Mutating a minibinder against 4-nitrophenylphosphatase

The starting design is a helical minibinder of 63 residues that rests mainly its second and third helices against the target, 4-nitrophenylphosphatase. All structures and effects on binding here are a prediction model's estimates, presumably sensible but never measured.

Target sequence: MSQTQSLPQFLSGDATAIAEFLDKFDTFLLDCDGVLWSGDHVFEGVPETIAMLRAKNKRTVFVTNNSTKSRAEYQKKLASKGIDCEVDDIFGSAYSAAIYISRILKLPGPKNKVFVIGEKGIEDELKSEGVSYIGGTDPAYRRDIEEADWKGLADGSALDPDVGVVLAGLDFHINYLKLSHGYQYLRRGAVFIASNTDSTLPLSHSFFPGAGSILIPLVNMIGRPPLALGKPSQAMMDAVEGKFKLDRARTCMIGDRLDTDIKFGIEGRLGGTLAVLTGVNGKGDWEKEDAVARPSFYVDALSDLRGP

Starting binder sequence: DFDDDFDDGWDFLYFLSRFEAEFGISVDNEEYARARAIYRKDRDDGDFSPVYRYLQKLARRQR

Structure prediction before any mutation:
């Protein structure tokens, strides 16, 4: 992390600087939205840039906070955009949480089931790791609270005794019933994990509630935040490092967002961070006195790494 | 695929998870980062007493 005190180096159009940049790193962690594409539209030259990095024997790992899709779904999206990769080249926050639960936490049975506040991506990743879960997209939890629920929640008879984890992420069907179940498990000692705690979701030129805003009522009720397994979490960086056997000094995080992508690389003590100007943040955001994070390098677009 | 065998890159994750299980606690991301920083220094120093004391302090606050 040798670049927090200096201005970031602009690489676009500078063949010598690009070559030196590429020589510094063996592994690139890349955000997807705002880096590879905007919505359905792949930025010009992105597939060729990924191919170029791989031809130079660089590892490319796609890292996303979006827990609504599994790695398998992300692989399909990447392929549809001309970017071939293995499922294991993708490290999303849903997968991060699933492997933390299945491979690190390893709660002894029977209290090893997960109550999910979230979407299908979380469920799919838990299933692929052999982790039992309830909640999530199950219609039994997408309804109004009823008289029988109050009694069963109050005395615990409605709770699954095998639940030992509450995993919260973005949930488009968040409701009083899910919050009530989540709280009752947490107050009884379940481990509190989040896919991410972003306050807002950028969408359609606006902002909507993020996963952090979905889960904040639980934080308010229990008086403690969760362990989040998405960017900029150091827990996510440790999981990525261990999975891919990264050398942090030779790894660069490429992203468009200072408070997640760039902060993830800086706090993760990666050898470098590269901002792209095709997404959320621009130069003015890191140039101000109170900038949340400042990249080591920047380009106008990811495809500029191919050179002039 | 070597996903079934964990390497030393997950050493702090395993260290923390054993402590969480033994003492029945959870940490948030700020506590995670603090414990990790102490752990790394302790690993270099060869004495894990400081990180253990920090985690014990968290455990008392949650009980």

On binder helix 2, W10, L13, Y14 and S17 gather around target I104. On helix 3, N29, Y32 and R36 meet the target stretch from L227 to D238. The loop joining these helices passes target P225. Each step mutates the best design so far.

Step 1, F6D+Y32F, scores far below the starting design. Binder F6 has no lasting target contact, whereas Y32 lies against target L227, Q234 and A235 and hydrogen-bonds to D238. The variant cannot be placed reliably. Losing the tyrosine hydroxyl is a plausible cause, although this pair does not isolate it.

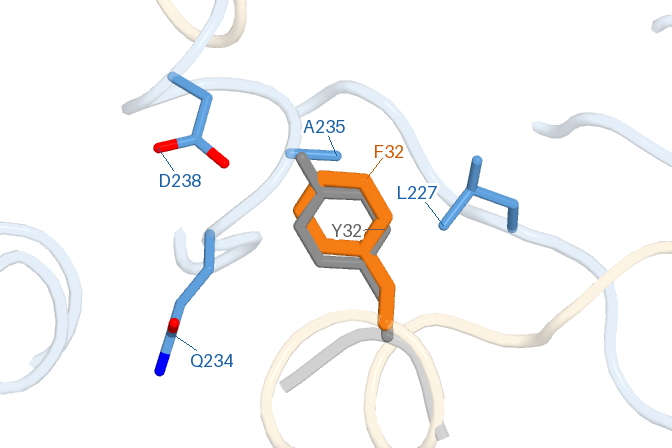
Y32F is overlaid on the earlier pose, with the old side chain gray, the new one orange, and target L227, Q234, A235 and D238 blue. Here and below, any dashes link polar atoms that lie close in one sampled model; the text goes by what most predictions agree on, which may be fewer bonds.

In step 2, G9K+Q62M comes out far behind in the prediction. Binder G9 grazes target D238, E241 and G242, and Q62 leans on target R224. Lysine might crowd the target helix or disturb the binder's turn, but with two mutations and no dependable structure, the cause stays open.

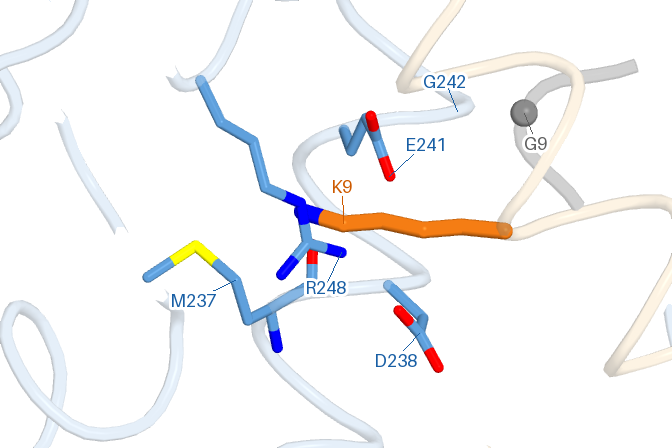
G9K is overlaid on the earlier pose near target D238, E241 and G242.

Step 3, N29E, is predicted to bind far more weakly. Binder N29 hydrogen-bonds to target S233 and the backbone of A228, while also touching L227. Glutamate is longer, charged and unable to donate a side-chain hydrogen bond, so it may fit poorly with the neighboring binder loop as it stands.

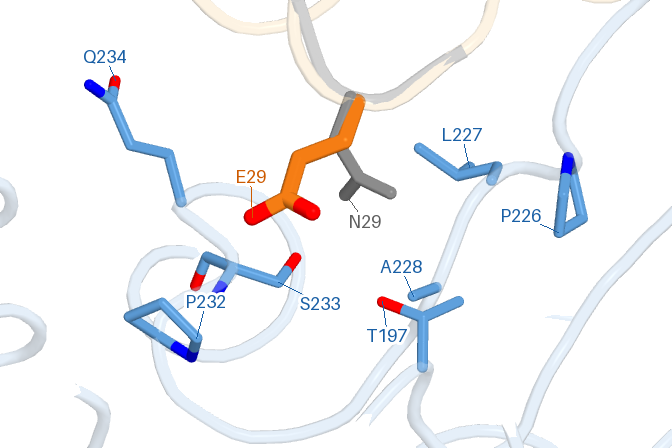
N29E is overlaid on the earlier pose beside target L227, A228 and S233.

Step 4 makes S26D, which scores far below the starting design. Binder S26 only brushes target V191, F192 and R224, and these slight contacts do not explain why the variant has no clear placement.

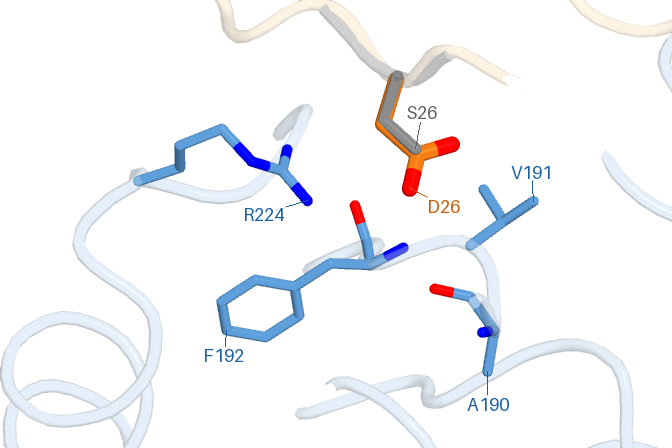
S26D is overlaid on the earlier pose near target V191, F192 and R224.

With V27A, step 5 comes out far behind in the prediction. Binder V27 hardly reaches target P226 and L227, yet shortening it leaves the docking uncertain. The branched valine may help hold the binder's own loop in shape.

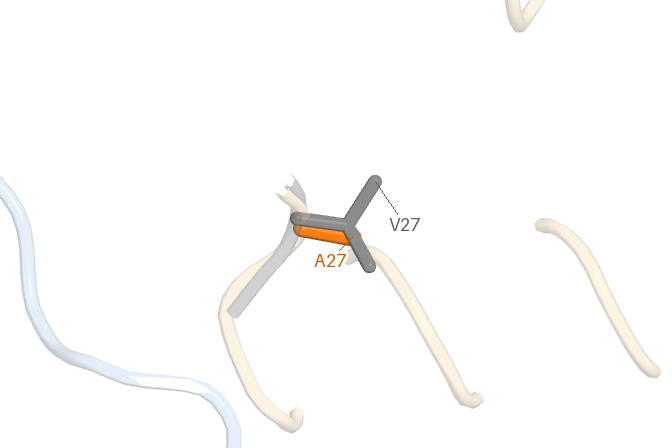
V27A is overlaid on the earlier pose, with no target residue near enough to draw.

Step 6, S17A, scores above the starting design and is carried forward. Binder S17 touches target I104 and L105 and hydrogen-bonds to the I104 backbone. Alanine still rests on I104 but gives up that bond, and binder W10 loses one to the backbone of target D238. Alanine favors helices and has no hydroxyl to pull out of water, which may outweigh those losses on this nonpolar patch.

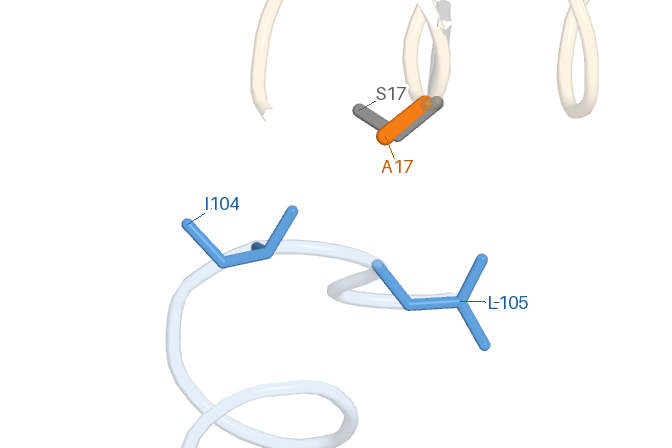
S17A is shown beside target I104 and L105.

In step 7, E20I+S26D is predicted to bind more tightly, so the best design so far now carries S17A+E20I+S26D. Binder position 20 trades a hydrogen bond to target Y100 for nonpolar packing against L105 and V191. Where binder S26 only skimmed the target, D26 hydrogen-bonds to the backbone of target F192 and uses its own backbone to bond to R224. Neither mutation can take sole credit. Since S26D fared badly alone, its effect appears to depend on I20, A17 or both.

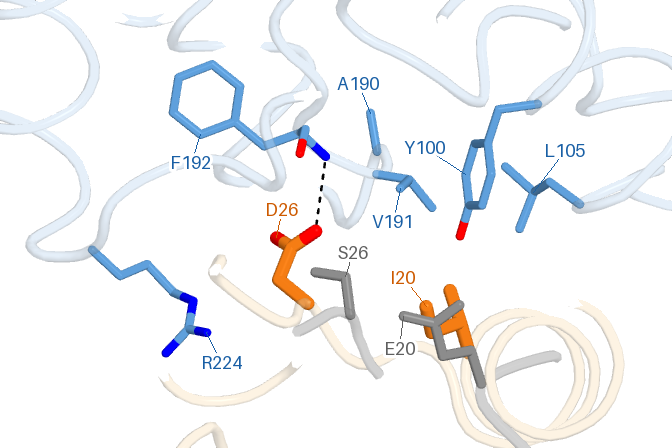
E20I+S26D is shown with target Y100, L105, V191, F192 and R224.

Step 8 tries Y32F alone, and it scores far below the best design so far. Phenylalanine keeps the ring that lies against target L227, Q234 and A235, but cannot hydrogen-bond to D238, and the model no longer settles on a complex. As only the hydroxyl is removed, that bond probably helps anchor helix 3.

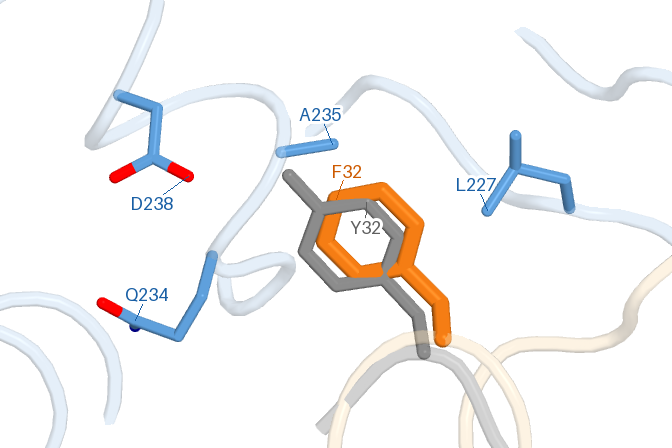
Y32F is shown among target L227, Q234, A235 and D238.

Step 9, G24N+A33Q, comes out far behind in the prediction. Binder G24 makes no consistent target contact and A33 just reaches target Q234, so the contacts explain little. The loop may need glycine's backbone freedom, or glutamine may be too bulky.

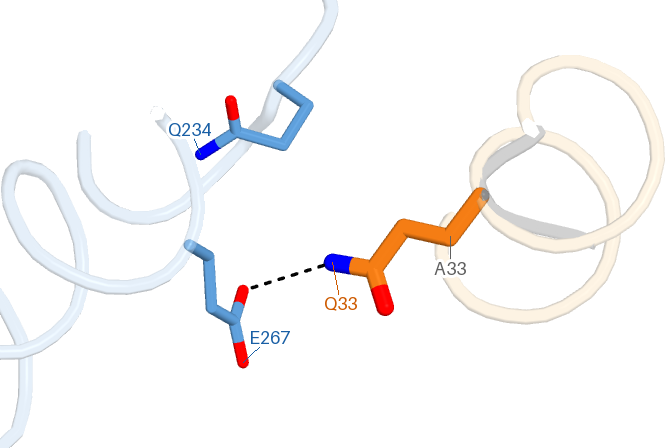
A33Q is shown near target Q234 and E267.

In step 10, D28G scores about level with the best design so far and is not kept. Binder D28 rests on target P225, while glycine only grazes P225 and P226. Binder D26 swaps its backbone hydrogen bond to target R224 for a salt bridge, N29 loses packing against target L227 and A228, and D7 gains contact with target G242. The side chain at 28 seems dispensable.

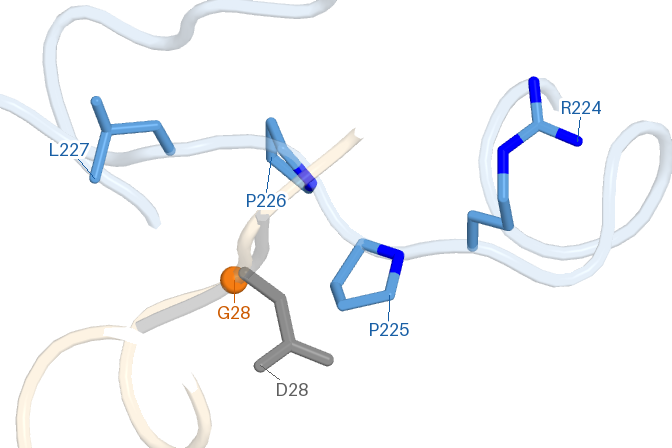
D28G is shown beside target R224, P225, P226 and L227.

Step 11, G9P+D28G, leaves predicted binding about the same and is set aside. Binder P9 sits against target E241 and G242, where glycine made only glancing contact with the helix. Binder D26 again forms a salt bridge to target R224, while binder E31 loses the one it makes to that arginine in the best design so far. The added proline packing brings no net gain in this pairing.

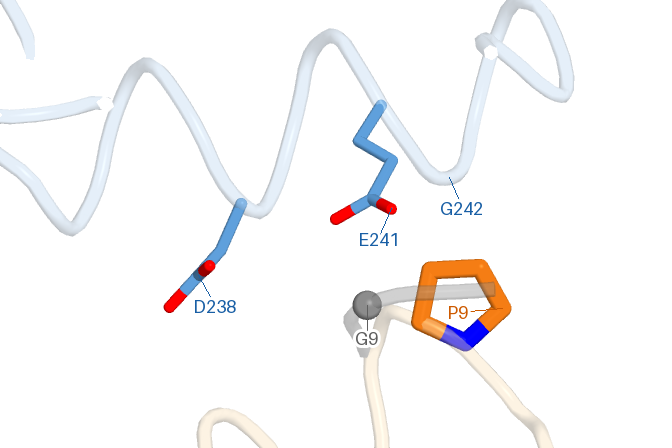
G9P is shown near target D238, E241 and G242.

Step 12 combines D28G+N29E and comes out roughly even in the prediction, so neither is retained. Binder E29 gives up asparagine's bonds to target A228 and S233, instead touching S233 and hydrogen-bonding to the Q234 backbone, despite the like charge of target E267 nearby. Binder G28 again loosens the contact with target P225. Its flexibility may let glutamate find a position unavailable in step 3, though the parent design has also changed since then.

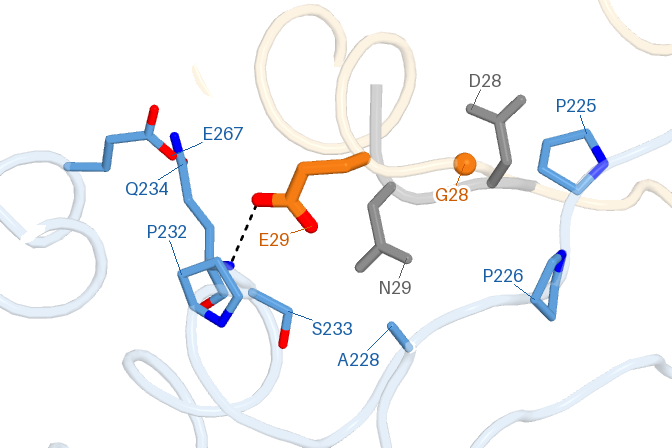
D28G+N29E is shown with target P225, A228, S233, Q234 and E267.

Step 13, D8E, makes little difference to predicted binding and is dropped. Binder D8 brushes target E241 and K245, and glutamate keeps the charge without any lasting contact, consistent with a position on the rim.

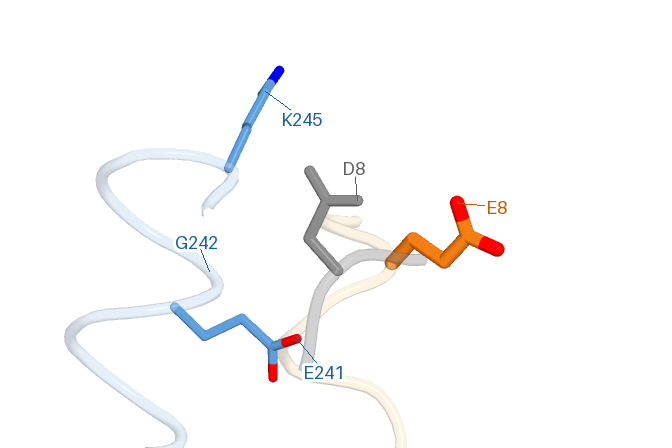
D8E is shown near target E241, G242 and K245.

In step 14, G9P+N29E is predicted to bind far more weakly, and the variant has no trustworthy placement. Each mutation was tolerated alongside D28G, which is absent here. A likely reading is that glutamate cannot make up for binder N29's bonds to target A228 and S233 without glycine next door, although proline could contribute.

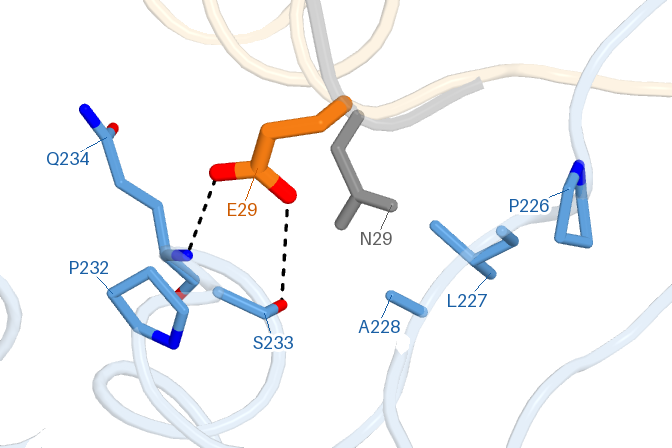
N29E is shown beside target L227, A228, S233 and Q234.

Step 15, E31D, scores on a par with the best design so far, which stays unchanged. The shorter side chain loses binder E31's salt bridge to target R224. Binder D26 takes up that bridge, giving up its hydrogen bonds to target F192 and R224, and binder V27 gains a backbone-to-backbone bond with target L227. These exchanges may roughly cancel.

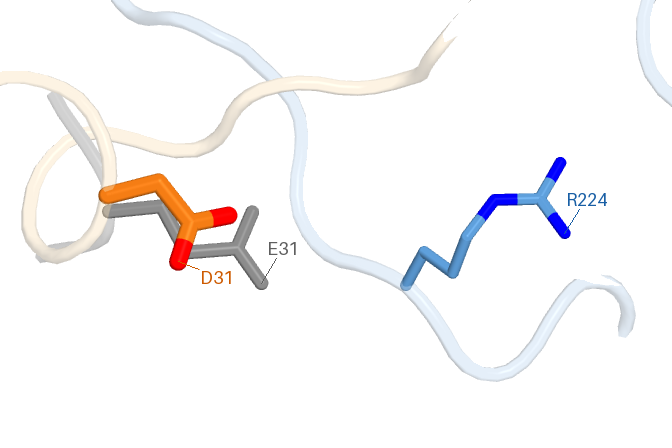
E31D is shown with target R224.

Step 16, L13E, comes out far behind in the prediction. Binder L13 nestles among target Y100, I104, A235, D238 and A239. Glutamate would bury a charge in this largely nonpolar pocket, beside the already negative D238, which probably explains why no convincing complex emerges.

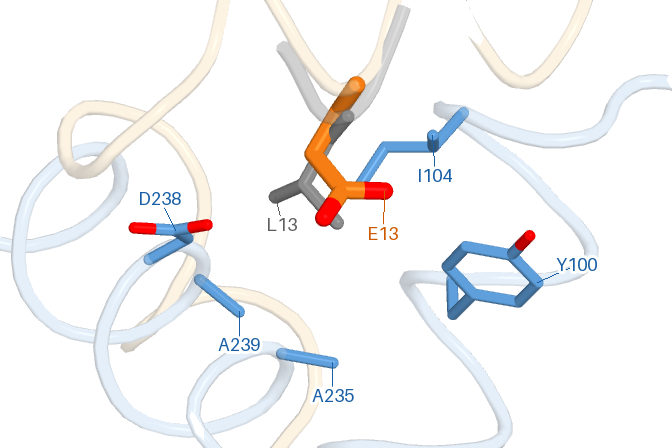
L13E is overlaid on the earlier pose among target Y100, I104, A235, D238 and A239.

The best design overall is S17A+E20I+S26D, from step 7. It scores far above the starting design, and its interface is predicted with confidence.

Final binder sequence: DFDDDFDDGWDFLYFLARFIAEFGIDVDNEEYARARAIYRKDRDDGDFSPVYRYLQKLARRQR

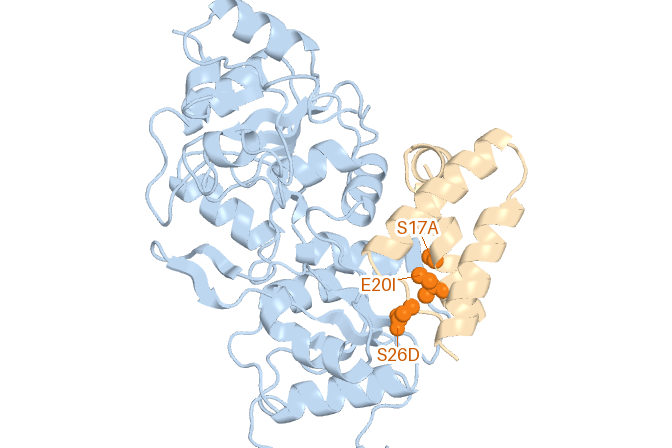
The whole final complex is shown with the target pale blue, the binder pale orange, and the side chains changed by S17A+E20I+S26D as orange spheres.

The predictions favor a binder that covers the target patch around I104 and L105 with a nonpolar helix face. That means leucine at binder position 13, a small alanine at 17, and isoleucine at 20 reaching toward target V191. The aromatic W10 and Y14 complete this face, although neither was mutated. In the binder loop, aspartate at 26 is favored in the company of A17 and I20, where it bonds to the backbone of target F192.

On helix 3, the predictions favor well-placed polar groups: tyrosine at 32 with its hydroxyl on target D238, and asparagine at 29 bonding to target A228 and S233. The untested binder R36 adds a salt bridge to D238. Binder positions 8, 28 and 31 tolerate the substitutions tried. The changes to avoid are a negative charge at 13, loss of the hydroxyl at 32, trimming valine 27 to alanine, and glutamate at 29 without glycine at 28.